Side-chain edits in a minibinder designed against flavodoxin

The target is flavodoxin from Bacillota, with the sequence: MSKVAIVFWSGTGNTQEMAQAIEKGAKAAGAETSLFEVESFDKGTLADYDGILFGCPAMGDEVLEEGTFEPFFAEVEGSLSGVPVALFGSYGWGGGAWMADWAARTKKAGAKLFSDGLAVENAPDADALAACEKLGKDFAASL

The 80-residue binder starts from the sequence: EEYLRNLTPEMREMVEEFIRNPDIDPEEFYEELREEEGFSMEEALEIFKAIQKILEALGDKEAYERFLRKMKRIFKFVPQ

Predicted structure:
């Protein structure tokens, strides 16, 4: 049974909705799944998971959230070599560009990136939530 | 049209003002929205989102990209 962590930051709640749908999908695949807001995640436990999904919305200038998530990700990225990782988040006006940069950064850190990242425009509709469930299910099943 | 549905009449008027006056600097327009018109940051953001959608629909790539670049700078620390 795979052990999966979902670690996210959310400002307006859109990324949180995505994270909850992903958790549902990963659990449906039979994974032991834990959902963490980034402030609650113990970085020392990272190696205990078979795979990690990271979630962060695009900030206005196309970066990761600078107060909390970026410092966290910078600290853990040195531990991602060989780790299965998936990325997700919401955006508004930037067209998804932050996800491409984030995915490239994550691959450079040595992670086994599952996909190009799941980017949803604005509040997730039913199709977007279904895609989030599928991501969680497929990621967990791939482990 | 659809871009305007969720805006108050006052916000729609500001969207139309920008579209009628394409030489307005978005940074100066933002200051007008906040300081002279009294819109909140959230209301100003919704006005900017509507302008973005309209510029995209009009098909002027240079105007759209110029506006978007300024919008990213103005709302740099706001989650999209």
């Amino acid at each position: 049974m795979s052990k999966v962590a979902i670690v996210f930051w959310s400002g307006t709640g859109n990324t949180q909705e995505m994270a909850q749908a992903i958790e549902k999908g990963a659990k449906a695949a039979g994974a032991e799944t834990s959902l963490f807001e980034v402030e609650s995640f113990d970085k020392g436990t990272l190696a205990d998971y078979d795979g990690i999904l990271f979630g962060c919305p695009a900030m206005g200038d196309e970066v990761l959230e600078e107060g909390t998530f970026e410092p966290f990700f910078a600290e853990v990225e040195g531990s991602l070599s060989g780790v299965p990782v998936a990325l997700f988040g919401s955006y508004g006006w930037g067209g998804g560009a932050w996800m491409a940069d984030w995915a490239a950064r994550t691959k450079k850190a040595g992670a086994k990136l599952f996909s190009d990242g799941l980017a949803v425009e604005n509040a997730p509709d039913a199709d977007a939530l279904a895609a989030c469930e599928k991501l969680g299910k497929d990621f967990a099943a791939s482990l | 049209e659809e871009y305007l549905r969720n805006l108050t009449p006052e916000m729609r008027e500001m969207v139309e003002e920008f579209i009628r006056n394409p030489d307005i600097d978005p940074e100066e327009f933002y200051e007008e929205l906040r300081e002279e018109e009294g819109f909140s940051m959230e209301e100003a953001l919704e006005i900017f989102k509507a302008i973005q959608k309209i510029l995209e629909a009009l098909g002027d790539k240079e105007a759209y990209e110029r506006f978007l670049r300024k919008m990213k700078r103005i709302f740099k620390f706001v989650p999209q």

All structures and outcomes here are computed, and none has been confirmed by experiment.

The first variant makes the binder edits Leu45→Met and Leu68→His, replacing two helical leucines that rest against target Trp93. The pair is predicted to be neutral, so the starting design remains the template, the best design so far and the basis for further edits. Met45 keeps the Trp93 contact, while His68 only grazes the target. Binder Lys49 gains a hydrogen bond to target Asn122, perhaps offsetting polar contacts lost by binder Gln52 and Lys72.

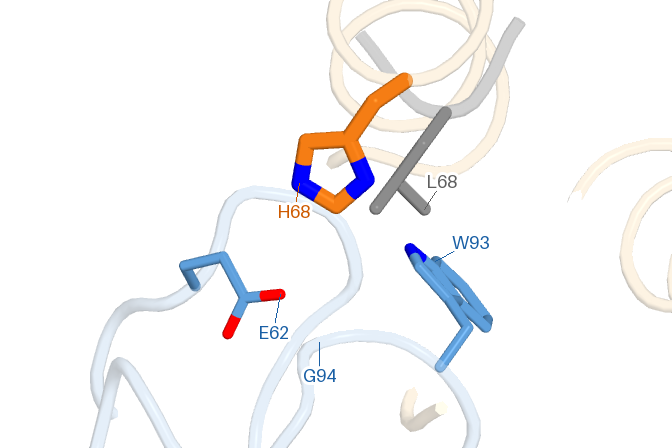
Leu68→His beside target Glu62, Trp93 and Gly94, with the old side chain gray, the new one orange and target residues blue. Dashes in these pictures mark polar contacts in a single prediction; only those that persist from model to model count as bonds in the text.

Lys76→Gln and Gln80→Ile alter the binder's terminal loop. Lys76 touches target Gly60 and Asp61, while Gln80 hydrogen-bonds to the target loops bearing Ala58 and Trp93. Predicted affinity falls. The variant has no reliable placement, possibly because isoleucine lacks glutamine's hydrogen-bonding amide.

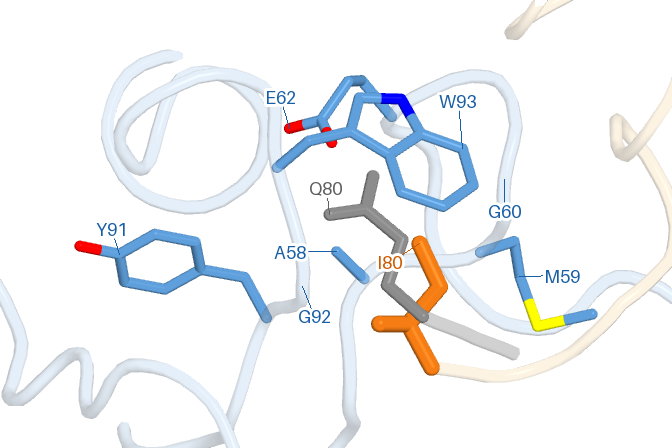
Gln80→Ile among target Ala58, Met59, Tyr91 and Trp93.

The next variant combines Leu45→Met, Lys76→Arg and Phe77→Gly. Leu45 meets target Trp93, Lys76 meets target Gly60 and Asp61, and Phe77 brushes target Met59 and Glu66. It scores above the template and replaces it. Arg76 forms a salt bridge with target Asp61, and binder Lys49 again reaches target Asn122. Arginine's guanidinium suits a carboxylate, and glycine may let the loop adjust, but their contributions cannot be separated.

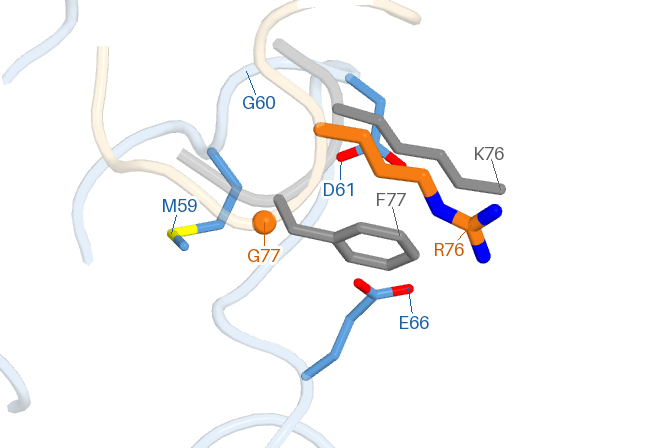
Lys76→Arg and Phe77→Gly near target Met59, Asp61 and Glu66.

Gln52→Asp changes a residue hydrogen-bonded to the backbone of target Trp93, while Lys72→Leu and Arg76→Ala change neighbors of target Asp61. Predicted affinity falls sharply. Asp52 scarcely reaches Trp93, and although Leu72 and Ala76 still touch Asp61, the salt bridge is gone. A more negative binder face probably suits this acidic target loop poorly.

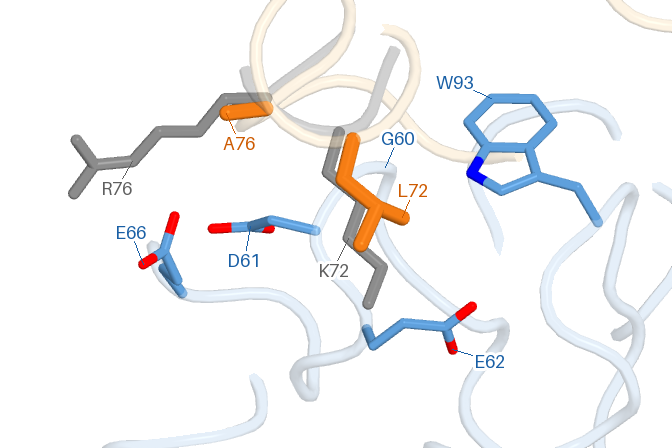
Lys72→Leu and Arg76→Ala near target Asp61 and Glu62.

In Lys53→Thr, Arg76→Glu and Gly77→Ser, the lysine and arginine being replaced form salt bridges with target Glu121 and Asp61, respectively, while the glycine makes little contact. The variant scores far below the template. No dependable complex emerges, plausibly because both charge pairs are removed and Glu76 would repel Asp61.

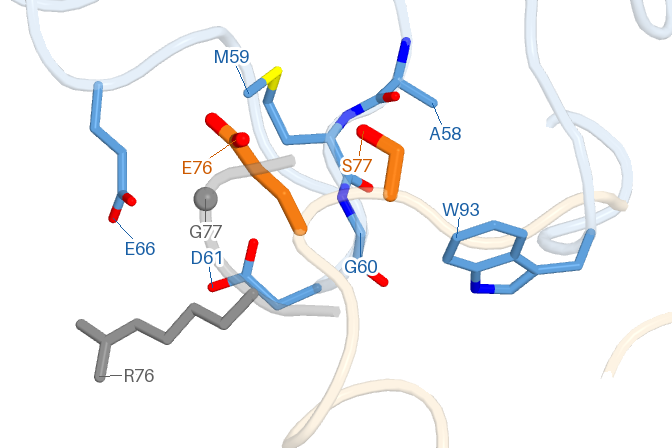
Arg76→Glu and Gly77→Ser, overlaid on the template's pose near target Met59 and Asp61.

Tyr64→Glu and Leu68→His lie in one binder helix, where Tyr64 has no steady target contact and Leu68 now only skims target Trp93. The pair is expected to help and enters the template. Glu64 makes no lasting contact, but His68 hydrogen-bonds to target Glu62. This bond, absent when histidine appeared in the first variant, may contribute, though an indirect effect of Glu64 is also possible.

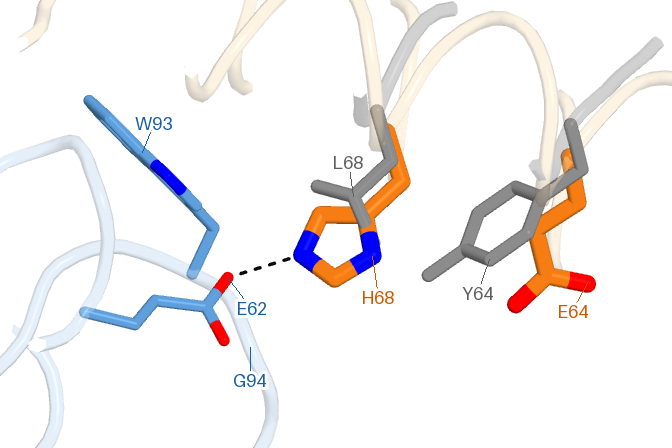
Leu68→His and Tyr64→Glu with target Glu62, Trp93 and Gly94.

Glu1→Ser and Arg69→Lys replace residues with no persistent target partner. Predicted affinity rises, and both edits are carried forward. Neither new residue engages the target steadily, so the contacts do not explain the gain.

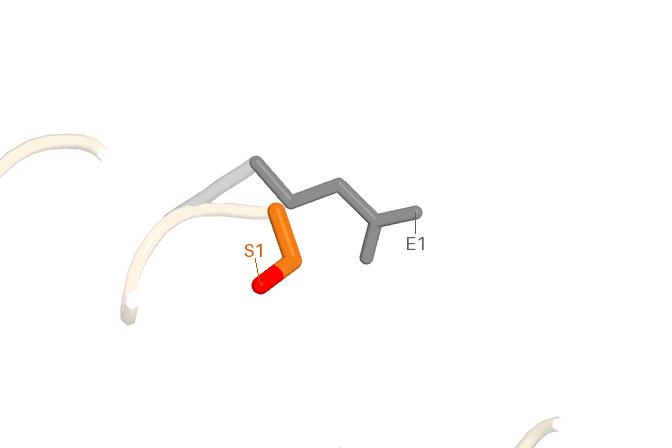
Glu1→Ser, with no target residue near enough to draw.

Another variant carries Lys49→Ala, Lys72→Thr and Gln80→Met. Lys49 touches target Gly92, Trp93 and Asn122, and Lys72 lies against target Asp61 and Glu62. Gln80 nestles against target Tyr91 to Trp93, its backbone now bonded to target Thr12, Asn14, Ala58 and Ser90. The combination is predicted to be strongly deleterious. Its binding mode is uncertain, perhaps because several polar anchors disappear together.

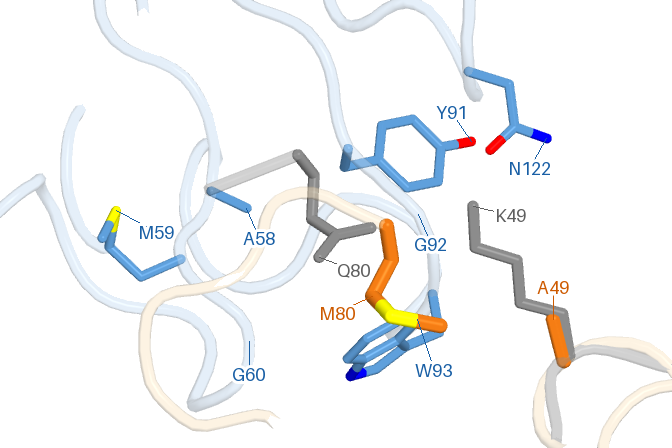
Gln80→Met and Lys49→Ala, overlaid on the template's pose near target Tyr91, Trp93 and Asn122.

Lys72→Asp reverses a charge beside target Asp61 and Glu62, and Phe75→Tyr adds a hydroxyl to a ring lying against target Trp93. Predicted affinity drops steeply. The binder cannot be placed reliably; repulsion between carboxylates is a likely cause, although burying the hydroxyl could also be costly.

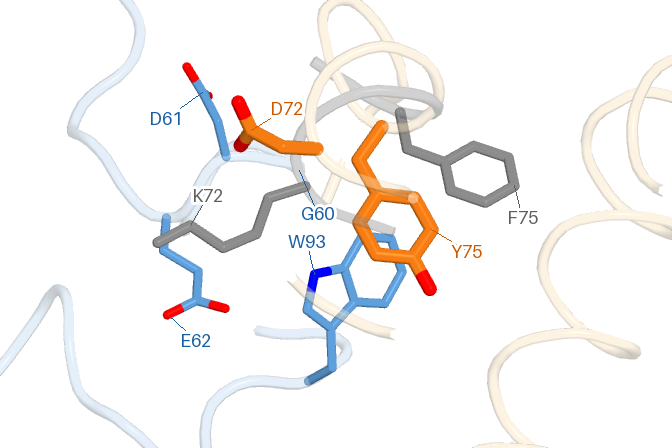
Lys72→Asp and Phe75→Tyr, overlaid on the template's pose near target Asp61, Glu62 and Trp93.

Glu64→Tyr reverts a position without steady contacts, while Arg76→Pro replaces the salt-bridge partner of target Asp61. These edits are expected to hurt considerably. No clear pose results, and proline may both cost the charge pair and constrain the loop.

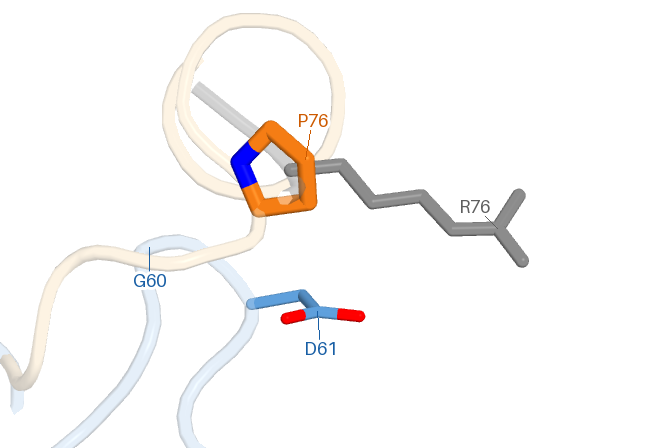
Arg76→Pro, overlaid on the template's pose near target Gly60 and Asp61.

Tyr3→Phe, Lys72→Arg and Pro79→Glu come next. Tyr3 has no regular partner, Lys72 adjoins target Asp61 and Glu62, and Pro79 sits against target Trp9, Gly11 and Met59. The variant scores below the template. Arg72 keeps the same neighbors, and Glu79 hydrogen-bonds to target Gly11 and Thr12 but leaves Trp9. Binder Gln80 trades its backbone bonds to target Thr12, Asn14 and Ser90 for bonds to target Met59 and Glu62, suggesting a less favorable seating of the terminus.

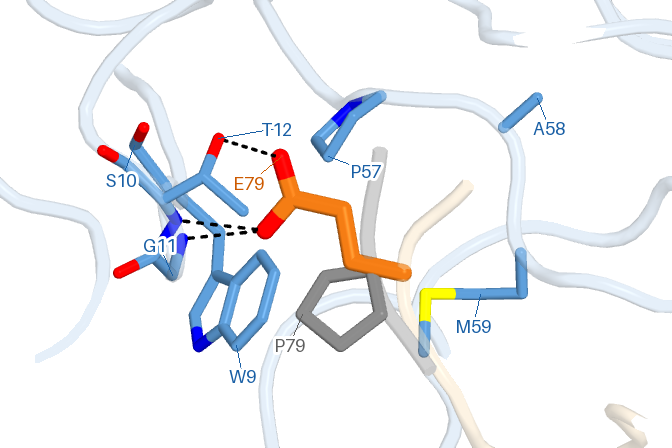
Pro79→Glu among target Trp9, Gly11, Thr12 and Met59.

Arg76→Val and Gln80→Tyr replace the partner of target Asp61 and the terminal residue beside target Tyr91 to Trp93. A large fall in predicted affinity follows. Val76 touches Asp61 without pairing with its charge, and Tyr80 loses target Ser90 and Trp93. Either change could be responsible.

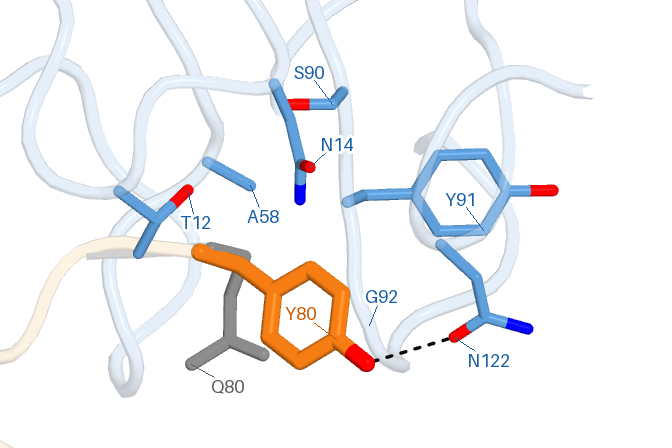
Gln80→Tyr near target Thr12, Asn14, Ser90 and Tyr91.

Phe75→Ala and Gln80→Lys alter two neighbors of target Trp93, and Val78→Ser alters a residue whose backbone bonds to target Gly60. The result scores far below the template. Its placement is unresolved, possibly reflecting lost nonpolar cover for the tryptophan and a disturbed terminal loop.

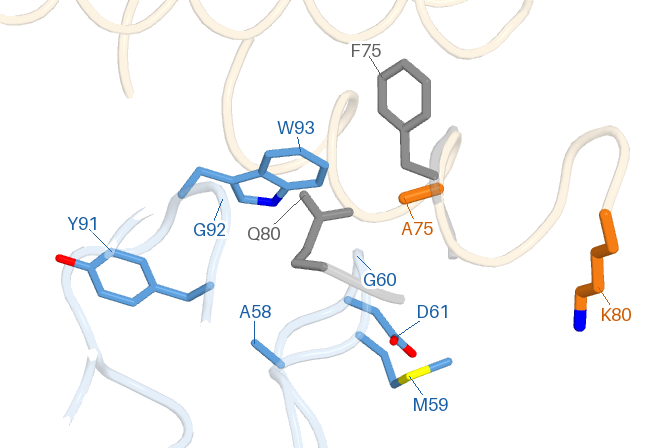
Gln80→Lys and Phe75→Ala, overlaid on the template's pose near target Gly60, Tyr91 and Trp93.

Met71→Gln, Gly77→Gln and Gln80→Glu replace two residues touching target Trp93 and a glycine that grazes target Met59 to Asp61. The set is predicted to be highly deleterious. No convincing complex forms in the prediction. Glu80 would bring negative charge near the target's acidic loop, and Gln71 would offer the tryptophan a more polar surface.

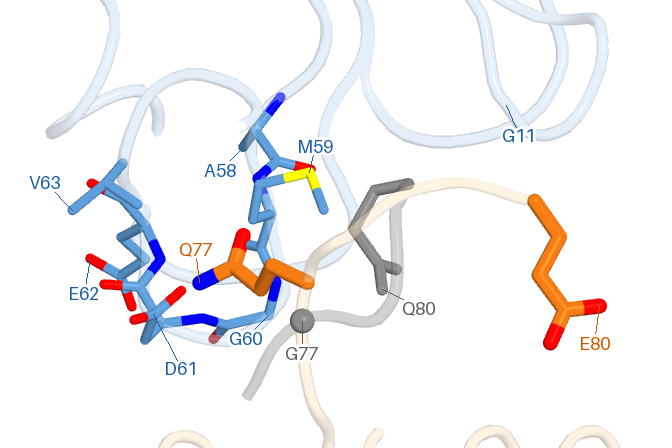
Gln80→Glu and Gly77→Gln, overlaid on the template's pose near target Met59, Asp61 and Glu62.

His68→Thr, Gly77→Lys and Pro79→Val change the hydrogen-bond partner of target Glu62, the lightly engaged glycine and the proline against target Trp9. Predicted affinity falls markedly. Without a trustworthy pose the cause is unclear, but the loop's shape may depend on glycine's flexibility and proline's rigidity.

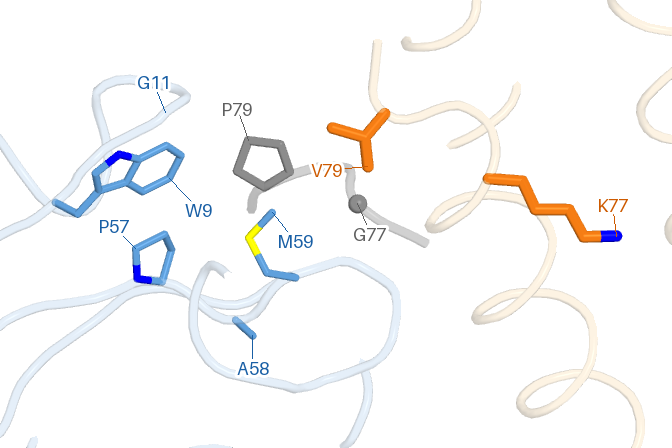
Pro79→Val and Gly77→Lys, overlaid on the template's pose near target Trp9, Gly11 and Met59.

Lys72→Tyr and Gln80→Phe substitute aromatic rings for the lysine beside target Asp61 and Glu62 and the glutamine beside target Tyr91 to Trp93. Together they are expected to hurt substantially. Tyr72 additionally reaches Trp93, and Phe80 keeps the terminal backbone bonds while touching more of the target, but binder His68 loses its bond to Glu62. Extra packing apparently does not replace the polar chemistry here.

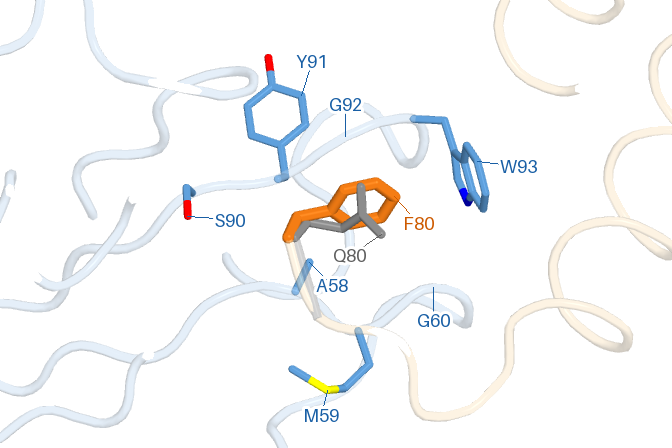
Gln80→Phe among target Ala58, Met59, Tyr91 and Trp93.

His68→Asn and Arg76→Lys exchange the partners of target Glu62 and Asp61 for chemically similar residues. This variant scores far below the template. Lys76 retains the salt bridge, whereas Asn68 has no steady contact. Asparagine may be too short to reach Glu62, and lysine may substitute imperfectly for arginine, but neither edit is tested alone.

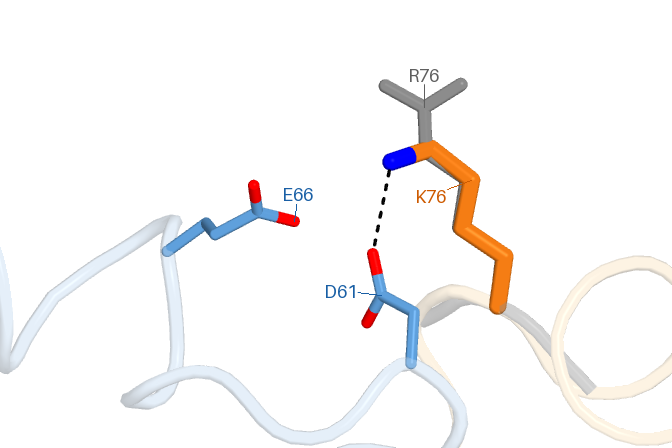
Arg76→Lys near target Asp61 and Glu66.

The best design overall is thus the template carrying Glu1→Ser, Leu45→Met, Tyr64→Glu, Leu68→His, Arg69→Lys, Lys76→Arg and Phe77→Gly. It scores far above the starting design, and its interface is predicted with confidence.

Its sequence is: SEYLRNLTPEMREMVEEFIRNPDIDPEEFYEELREEEGFSMEEAMEIFKAIQKILEALGDKEAEERFHKKMKRIFRGVPQ

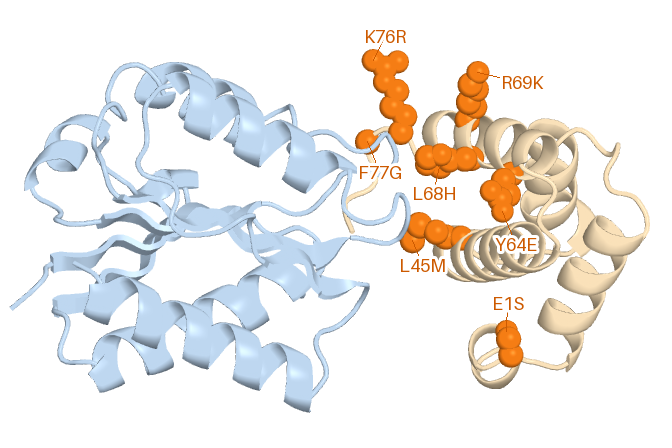
The final complex, with the target pale blue, the binder pale orange and side chains that differ from the start as orange spheres.

The predictions favor a binder that surrounds target Trp93 with nonpolar side chains, here Met45, Met71 and Phe75, and meets the target's acids with cations or hydrogen-bond donors. Binder Arg76 pairs with target Asp61, binder His68 bonds to target Glu62, and binder Lys72 lies against both acids. On the preceding helix, binder Lys49 and Lys53 engage target Asn122 and Glu121, respectively. The favored terminal loop has a flexible Gly77, a Val78 backbone bonded to target Gly60, Pro79 against target Trp9, and Gln80 with its backbone held by target Thr12, Asn14, Ala58 and Ser90.

The predictions disfavor variants that put acidic residues at binder positions 52, 72, 76, 79 or 80, remove the interface's positive charges, or exchange Gln80 for a hydrophobic, aromatic or basic residue. Even conservative changes at 68 and 76 are predicted to be costly together, and added contacts need not raise predicted affinity. Because every variant combines edits, each preference at a single position remains an inference.